A design review of a minibinder against Daphnia RPC9

The target is RPC9 from Daphnia, a subunit of DNA-directed RNA polymerase III, the enzyme that makes transfer RNAs. Its site is mostly helical, with some loop residues, and mixes hydrophobic side chains with polar and charged ones. The structures and effects on binding described here are a prediction model's presumably reasonable guesses, and none has been measured.

Target sequence: MEIIDANTAMLSNFEVLGLLNSSRVKGDQTRNQSGSLATITYEAIKYLEGTPAALQSEGCFKKFLEDVKKFGLTIKEKTMILNLRPKTDVEISLIVQSTDQERLTEEQIEELIELIQNTLPE

Starting binder, a helical protein of 92 residues: SREELIKQIRLIINIIKNIIRYLASKFGVDDPEVREAAEEALNDPTPSTILKVLRAAEKHASPEQKKDLAIVYKLFSVLSRDLEELLRILSQ

Computed backbone of the complex, before any changes:
């Protein structure tokens, strides 16, 4: 189980979409029975292409991850921001308010919203 | 919009069910454990029931089949995570 799963659970949708596109092999997956894995993979790619990840680039991804360091967010929280591209303080609070403790000030939340707007396309 | 959110949730659920059907068709012919786990997961598609199918399939998988299962697990992990978050947003 660990061999199969741990790294994928920590990847953003942008990173997963990149892996699926780069590892896509047409020839072996076109047969009747094996076509179901290729079909499932295609359906997943179509889903991801409808999310914020489809508009992201290596450039914006790296800039966001560098600039977000000052907020002290967990890997899970950063991944959710990349995947959801929150726009409001309520959405940010839902992502980073995993405990009853106030982790970001209102000023920090406003700064994070601006960072998202400036780095992640929509 | 709420309608687009529901549409995405339905899409994810359909893909997850197709993953379960793929596992049953590929790994369940000669393996009653896989077949029974897949039936349970189709009736109740939760992370727990689907992981049971994957573990059962991996048990006797060849090295080539393990590569396919790694792809399946990656797809399920992304879809499951996104489904959970979309359902959370919908409840607001």

At the start, the binder's first helix lies against the target from Ser36 to Tyr47, and its third touches target Met1. Its fourth makes most of the other contacts, reaching from target Ile4 past Asn13 to Met80 and Leu94. Each mutant is made from the running best and compared with it.

The first mutant is N18D/D82P. Binder Asn18, in the first helix, hydrogen-bonds to target Glu43, while Asp82, in the fourth, bonds to target Asn13 and Tyr47. The mutant ranks lower than the start and is dropped. It has no reliably predicted placement on the target. Proline probably disrupts the helix, and Asp18 could repel Glu43, but the two effects cannot be separated.

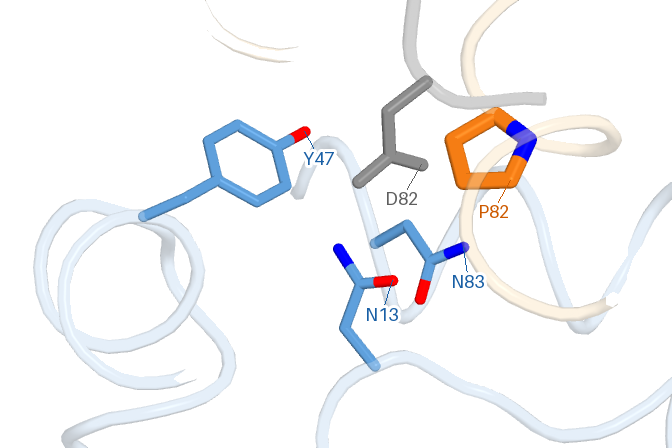
D82P beside target Asn13, Tyr47 and Asn83, with the old side chain gray, the new one orange and target residues blue. Dashes in these pictures mark polar contacts in a single prediction; the text goes by what most predictions agree on, which may be fewer bonds.

D82N alone replaces the same aspartate, which rests against target Tyr47 as well as bonding to it and Asn13. The mutation is expected to enhance affinity greatly, and this becomes the running best. Asn82 keeps both hydrogen bonds. The likely advantage is that a neutral amide, able to donate as well as accept such bonds, costs less to bury than a charged carboxylate.

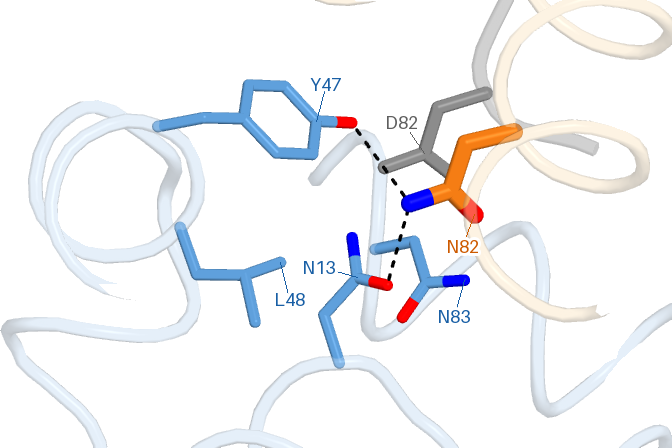
D82N among target Asn13, Tyr47, Leu48 and Asn83.

I19Y/P47E changes binder Ile19, which lies against target Ile40, and Pro47, a third-helix residue with no consistent target contact. The result is a poorer predicted binder and is set aside. Tyr19 touches target Leu37 and Ile40 and hydrogen-bonds to Thr41, while Glu47 finds no partner. The binder shifts, gaining some contacts but losing others at target Ile3, Thr8 and Ala9. Making room for the larger ring may cost more than its new bonds return.

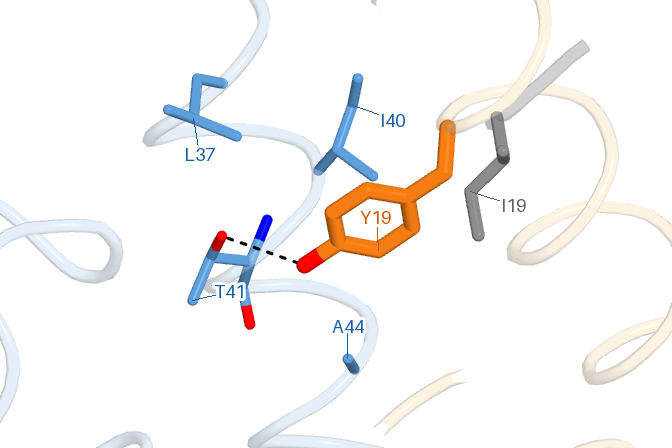
I19Y with target Leu37, Ile40, Thr41 and Ala44.

K67E reverses the charge of a fourth-helix lysine that has no lasting contact with the target. Predicted affinity is essentially unchanged, so the lysine stays. The glutamate has no regular partner either, which probably explains the indifference.

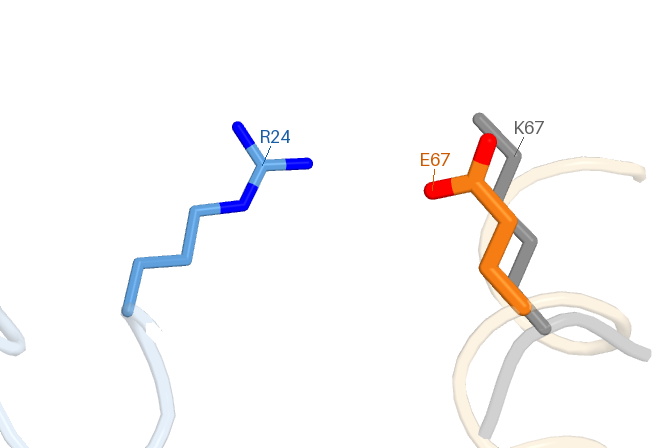
K67E shown with target Arg24.

In L11F/I89D, the binder residues replaced are Leu11, against target Tyr47, and Ile89, against target Leu94 near the end of the fourth helix. This mutant ranks far lower and is discarded. Phe11 still meets Tyr47, but Asp89 loses touch with the target and the binder shifts. A charge beside a hydrophobic patch is a plausible cause, though the bulkier ring could also contribute.

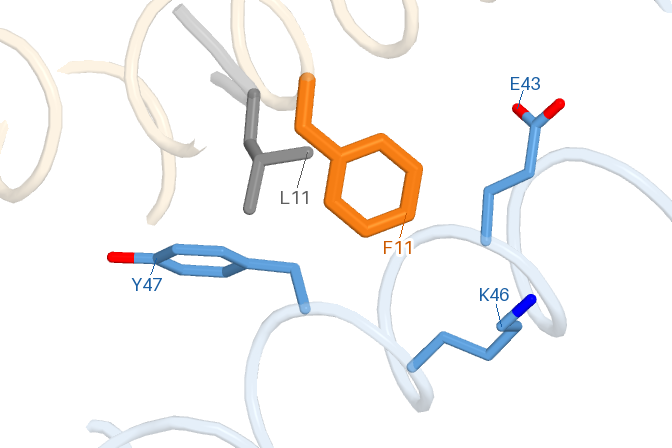
L11F near target Glu43, Lys46 and Tyr47.

P47E/E85L pairs the earlier mutation of the non-contacting proline with one at binder Glu85, which rests on target Met80. The pair is a better predicted binder, and both mutations are carried forward. Leu85 settles against target Leu84, while Glu47 stays out of the interface. Elsewhere, contacts form with target Ile3 and Ile4. Leucine plausibly suits these nonpolar surroundings better than glutamate, although it is never tested alone.

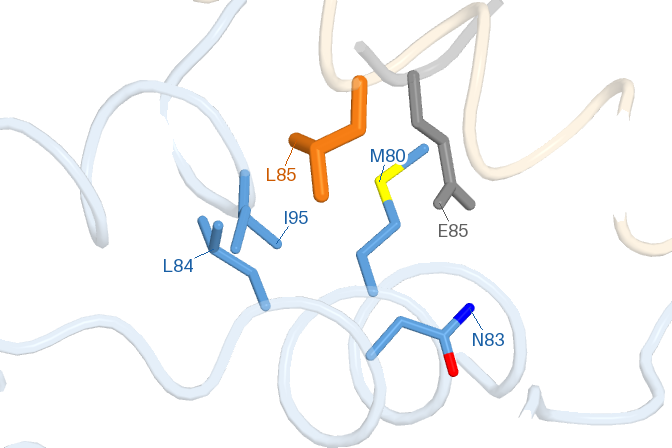
E85L among target Met80, Asn83, Leu84 and Ile95.

D68L/E84D alters two acids on the binder's fourth helix. Asp68 forms a salt bridge with target Arg31 and touches Leu37, and Glu84 pairs with target Lys76. Together the mutations are expected to reduce affinity, and neither is kept. Leu68 still touches Leu37, but both salt bridges disappear, since leucine has no charge and Asp84 is presumably too short. Either loss could account for the decline.

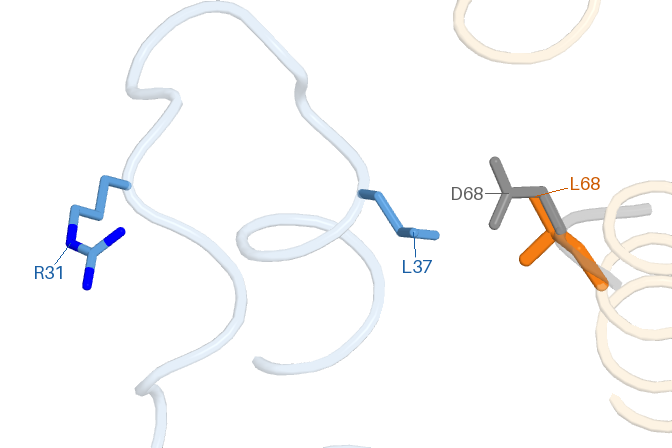
D68L beside target Arg31 and Leu37.

L51K replaces a third-helix leucine that touches target Ile4. The mutant ranks about level with the running best, which stands. Lys51 also touches Ile4, probably because the hydrocarbon part of its side chain can substitute for leucine.

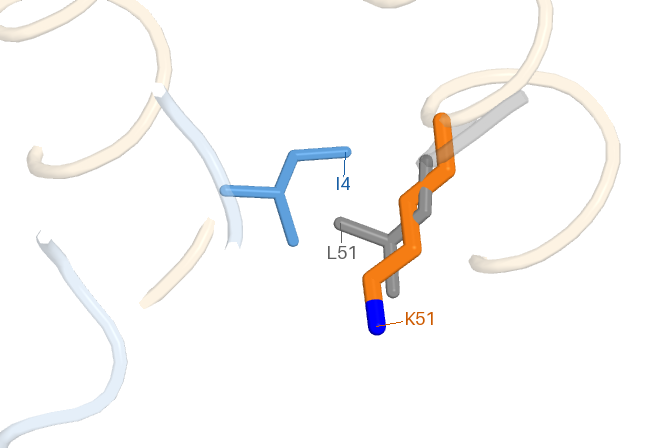
L51K next to target Ile4.

I12L/K67D changes binder Ile12, which sits against target Tyr47, and Lys67, which now grazes target Met1. Expected affinity hardly moves, and the pair is not adopted. Leu12 preserves the Tyr47 contact, and Asp67 only brushes target Arg31. A similar aliphatic side chain seems to serve equally well at position 12.

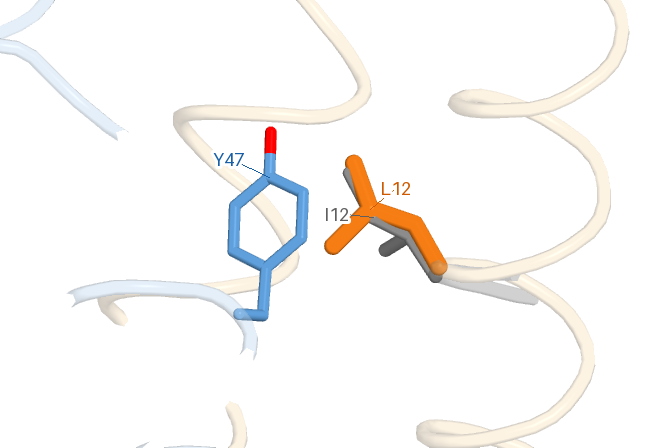
I12L against target Tyr47.

R81V/I89L returns to the fourth helix. Binder Arg81 hydrogen-bonds to the backbone of target Ala9 and lies along Met10 and Thr79, while Ile89 now touches target Leu84. The mutant ranks higher and becomes the running best. Val81 gives up the hydrogen bond and sits against target Met10 and Met80, and Leu89 keeps the Leu84 contact. A compact hydrophobic residue may fit the two methionines better than arginine, but Leu89 and contact changes elsewhere could share the credit.

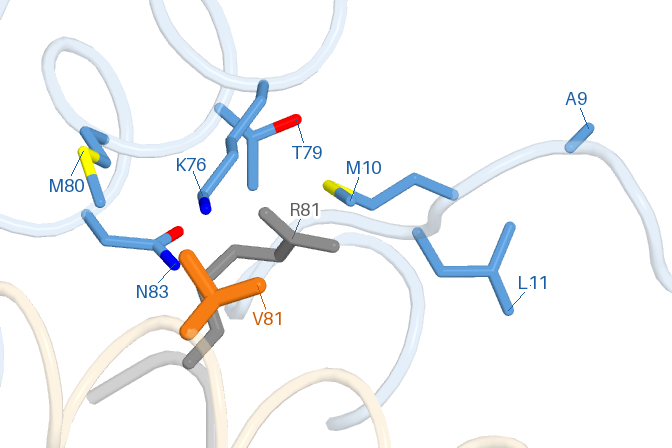
R81V with target residues including Ala9, Met10, Thr79 and Met80.

E58A/Y73K changes two binder residues facing the target's N-terminus. Glu58 touches target Met1, Glu2 and Ile3, bonding to the backbone of the latter two, and Tyr73 rests on target Ile4 and Asn7. The mutant is a comparable predicted binder and is not retained. Neither new side chain holds on to the target, so the contacts do not readily explain the result. This edge may contribute little, or relief of repulsion between Glu58 and target Glu2 may offset the losses.

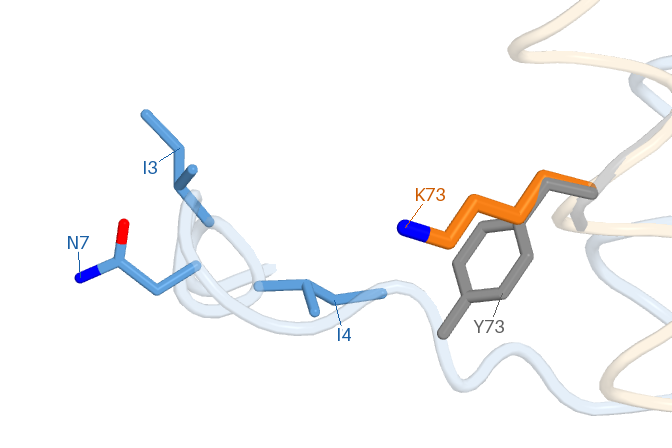
Y73K near target Ile3, Ile4 and Asn7.

R55A/Q92N shortens binder Arg55, on the third helix against target Met1, and the terminal Gln92, against target Leu94. The ranking is much the same, so the running best stays. Both smaller residues keep their partners, suggesting that the extra length adds little.

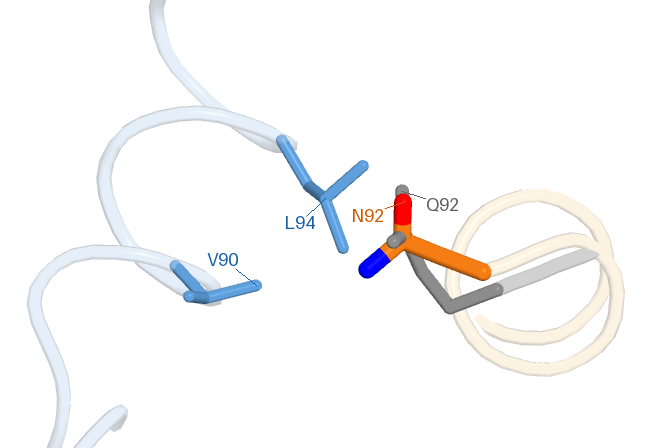
Q92N with target Val90 and Leu94.

N18G/K66F replaces binder Asn18, hydrogen-bonded to target Glu43, and fourth-helix Lys66, salt-bridged to target Glu2. No appreciable change in affinity is predicted, and the mutations are left behind. Gly18 only skims target Ile40, while Phe66 lies against Glu2 and Ile3. The two polar links may be dispensable, or the ring's packing may compensate for them.

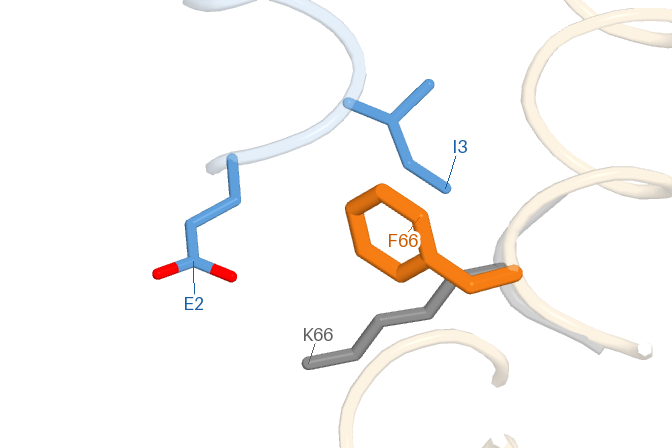
K66F beside target Glu2 and Ile3.

N14Y enlarges a first-helix asparagine that just reaches target Glu43. It ranks alongside the running best without replacing it. Tyr14 both leans on Glu43 and hydrogen-bonds to it, but a bond that competes with water may bring little net gain.

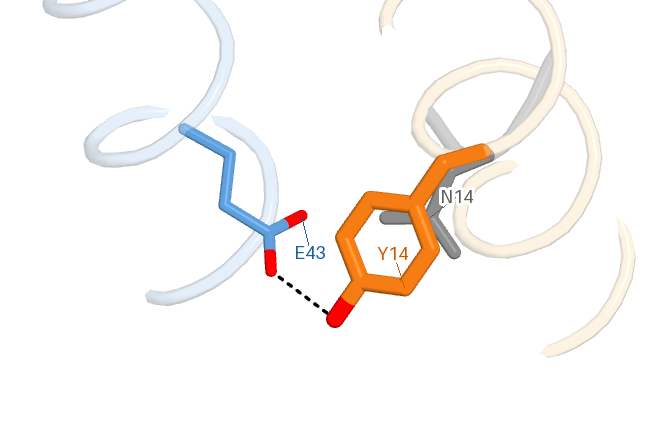
N14Y next to target Glu43.

I71L/V78L makes two conservative changes in the fourth helix. Binder Ile71 lightly contacts target Leu19 and Leu20, and Val78 sits against target Ser12, Asn13 and Val16. Predicted binding stays about even, and neither mutation is taken up. Leu71 meets Leu20 more fully and Leu78 keeps the same neighbors, so this stretch appears to tolerate modest changes in aliphatic shape.

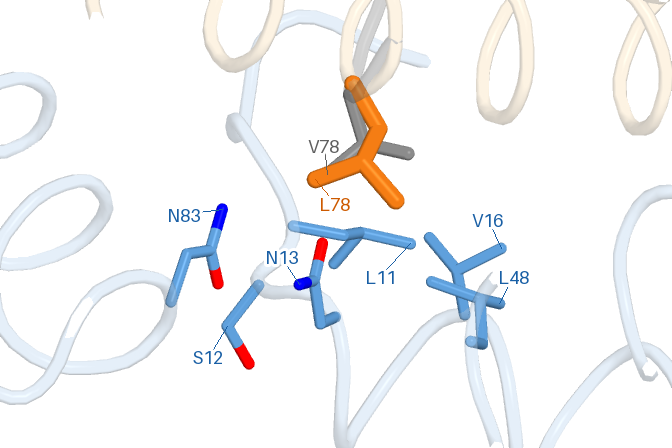
V78L with target residues including Ser12, Asn13 and Val16.

N14T revisits the binder asparagine at the fringe of target Glu43. It is an equivalent predicted binder, leaving the running best in place. Thr14 makes no persistent target contact. Taken with the tyrosine result, this suggests that position 14 matters little.

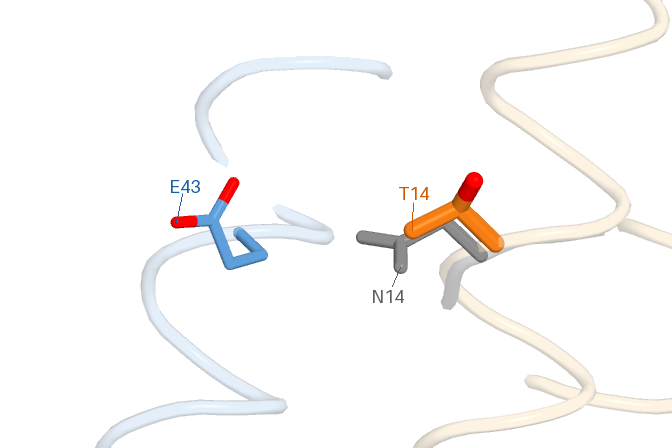
N14T shown with target Glu43.

The best design overall is P47E/R81V/D82N/E85L/I89L. It is a far better predicted binder than the start, and its interface is modelled with confidence.

Final sequence: SREELIKQIRLIINIIKNIIRYLASKFGVDDPEVREAAEEALNDPTESTILKVLRAAEKHASPEQKKDLAIVYKLFSVLSVNLELLLRLLSQ

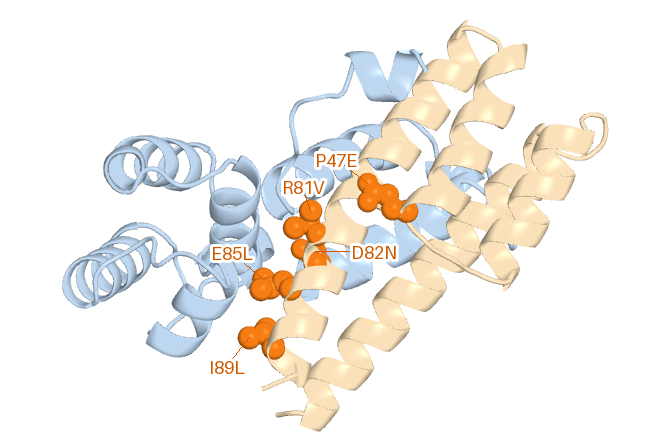
The whole final complex, with the target pale blue, the binder pale orange and side chains that differ from the start as orange spheres.

The predictions favor a binder whose fourth helix carries a neutral polar residue flanked by hydrophobic ones. The clearest preference is for asparagine over aspartate at binder position 82, where it bonds to target Asn13, Tyr47 and Asn83 in the final model. Around it, the favored design has valine at 81 and leucines at 85 and 89, covering target Met10, Met80, Leu84 and Ile95, though that evidence comes from paired mutations. On the first helix it retains aliphatic residues at 11, 12, 15 and 19 against target Ile40, Glu43 and Tyr47. Binder Asp68 and Glu84 are also worth keeping, the latter for its reach to target Lys76.

With the same caution about pairs, the predictions disfavor proline at 82, aspartate at 18 or 89, aromatic rings at 11 or 19, and the joint loss of the salt bridges at 68 and 84. They are largely indifferent to the mutations tried at binder positions 14 and 67, to the leucine swaps at 12, 71 and 78, and to those facing the target's N-terminus.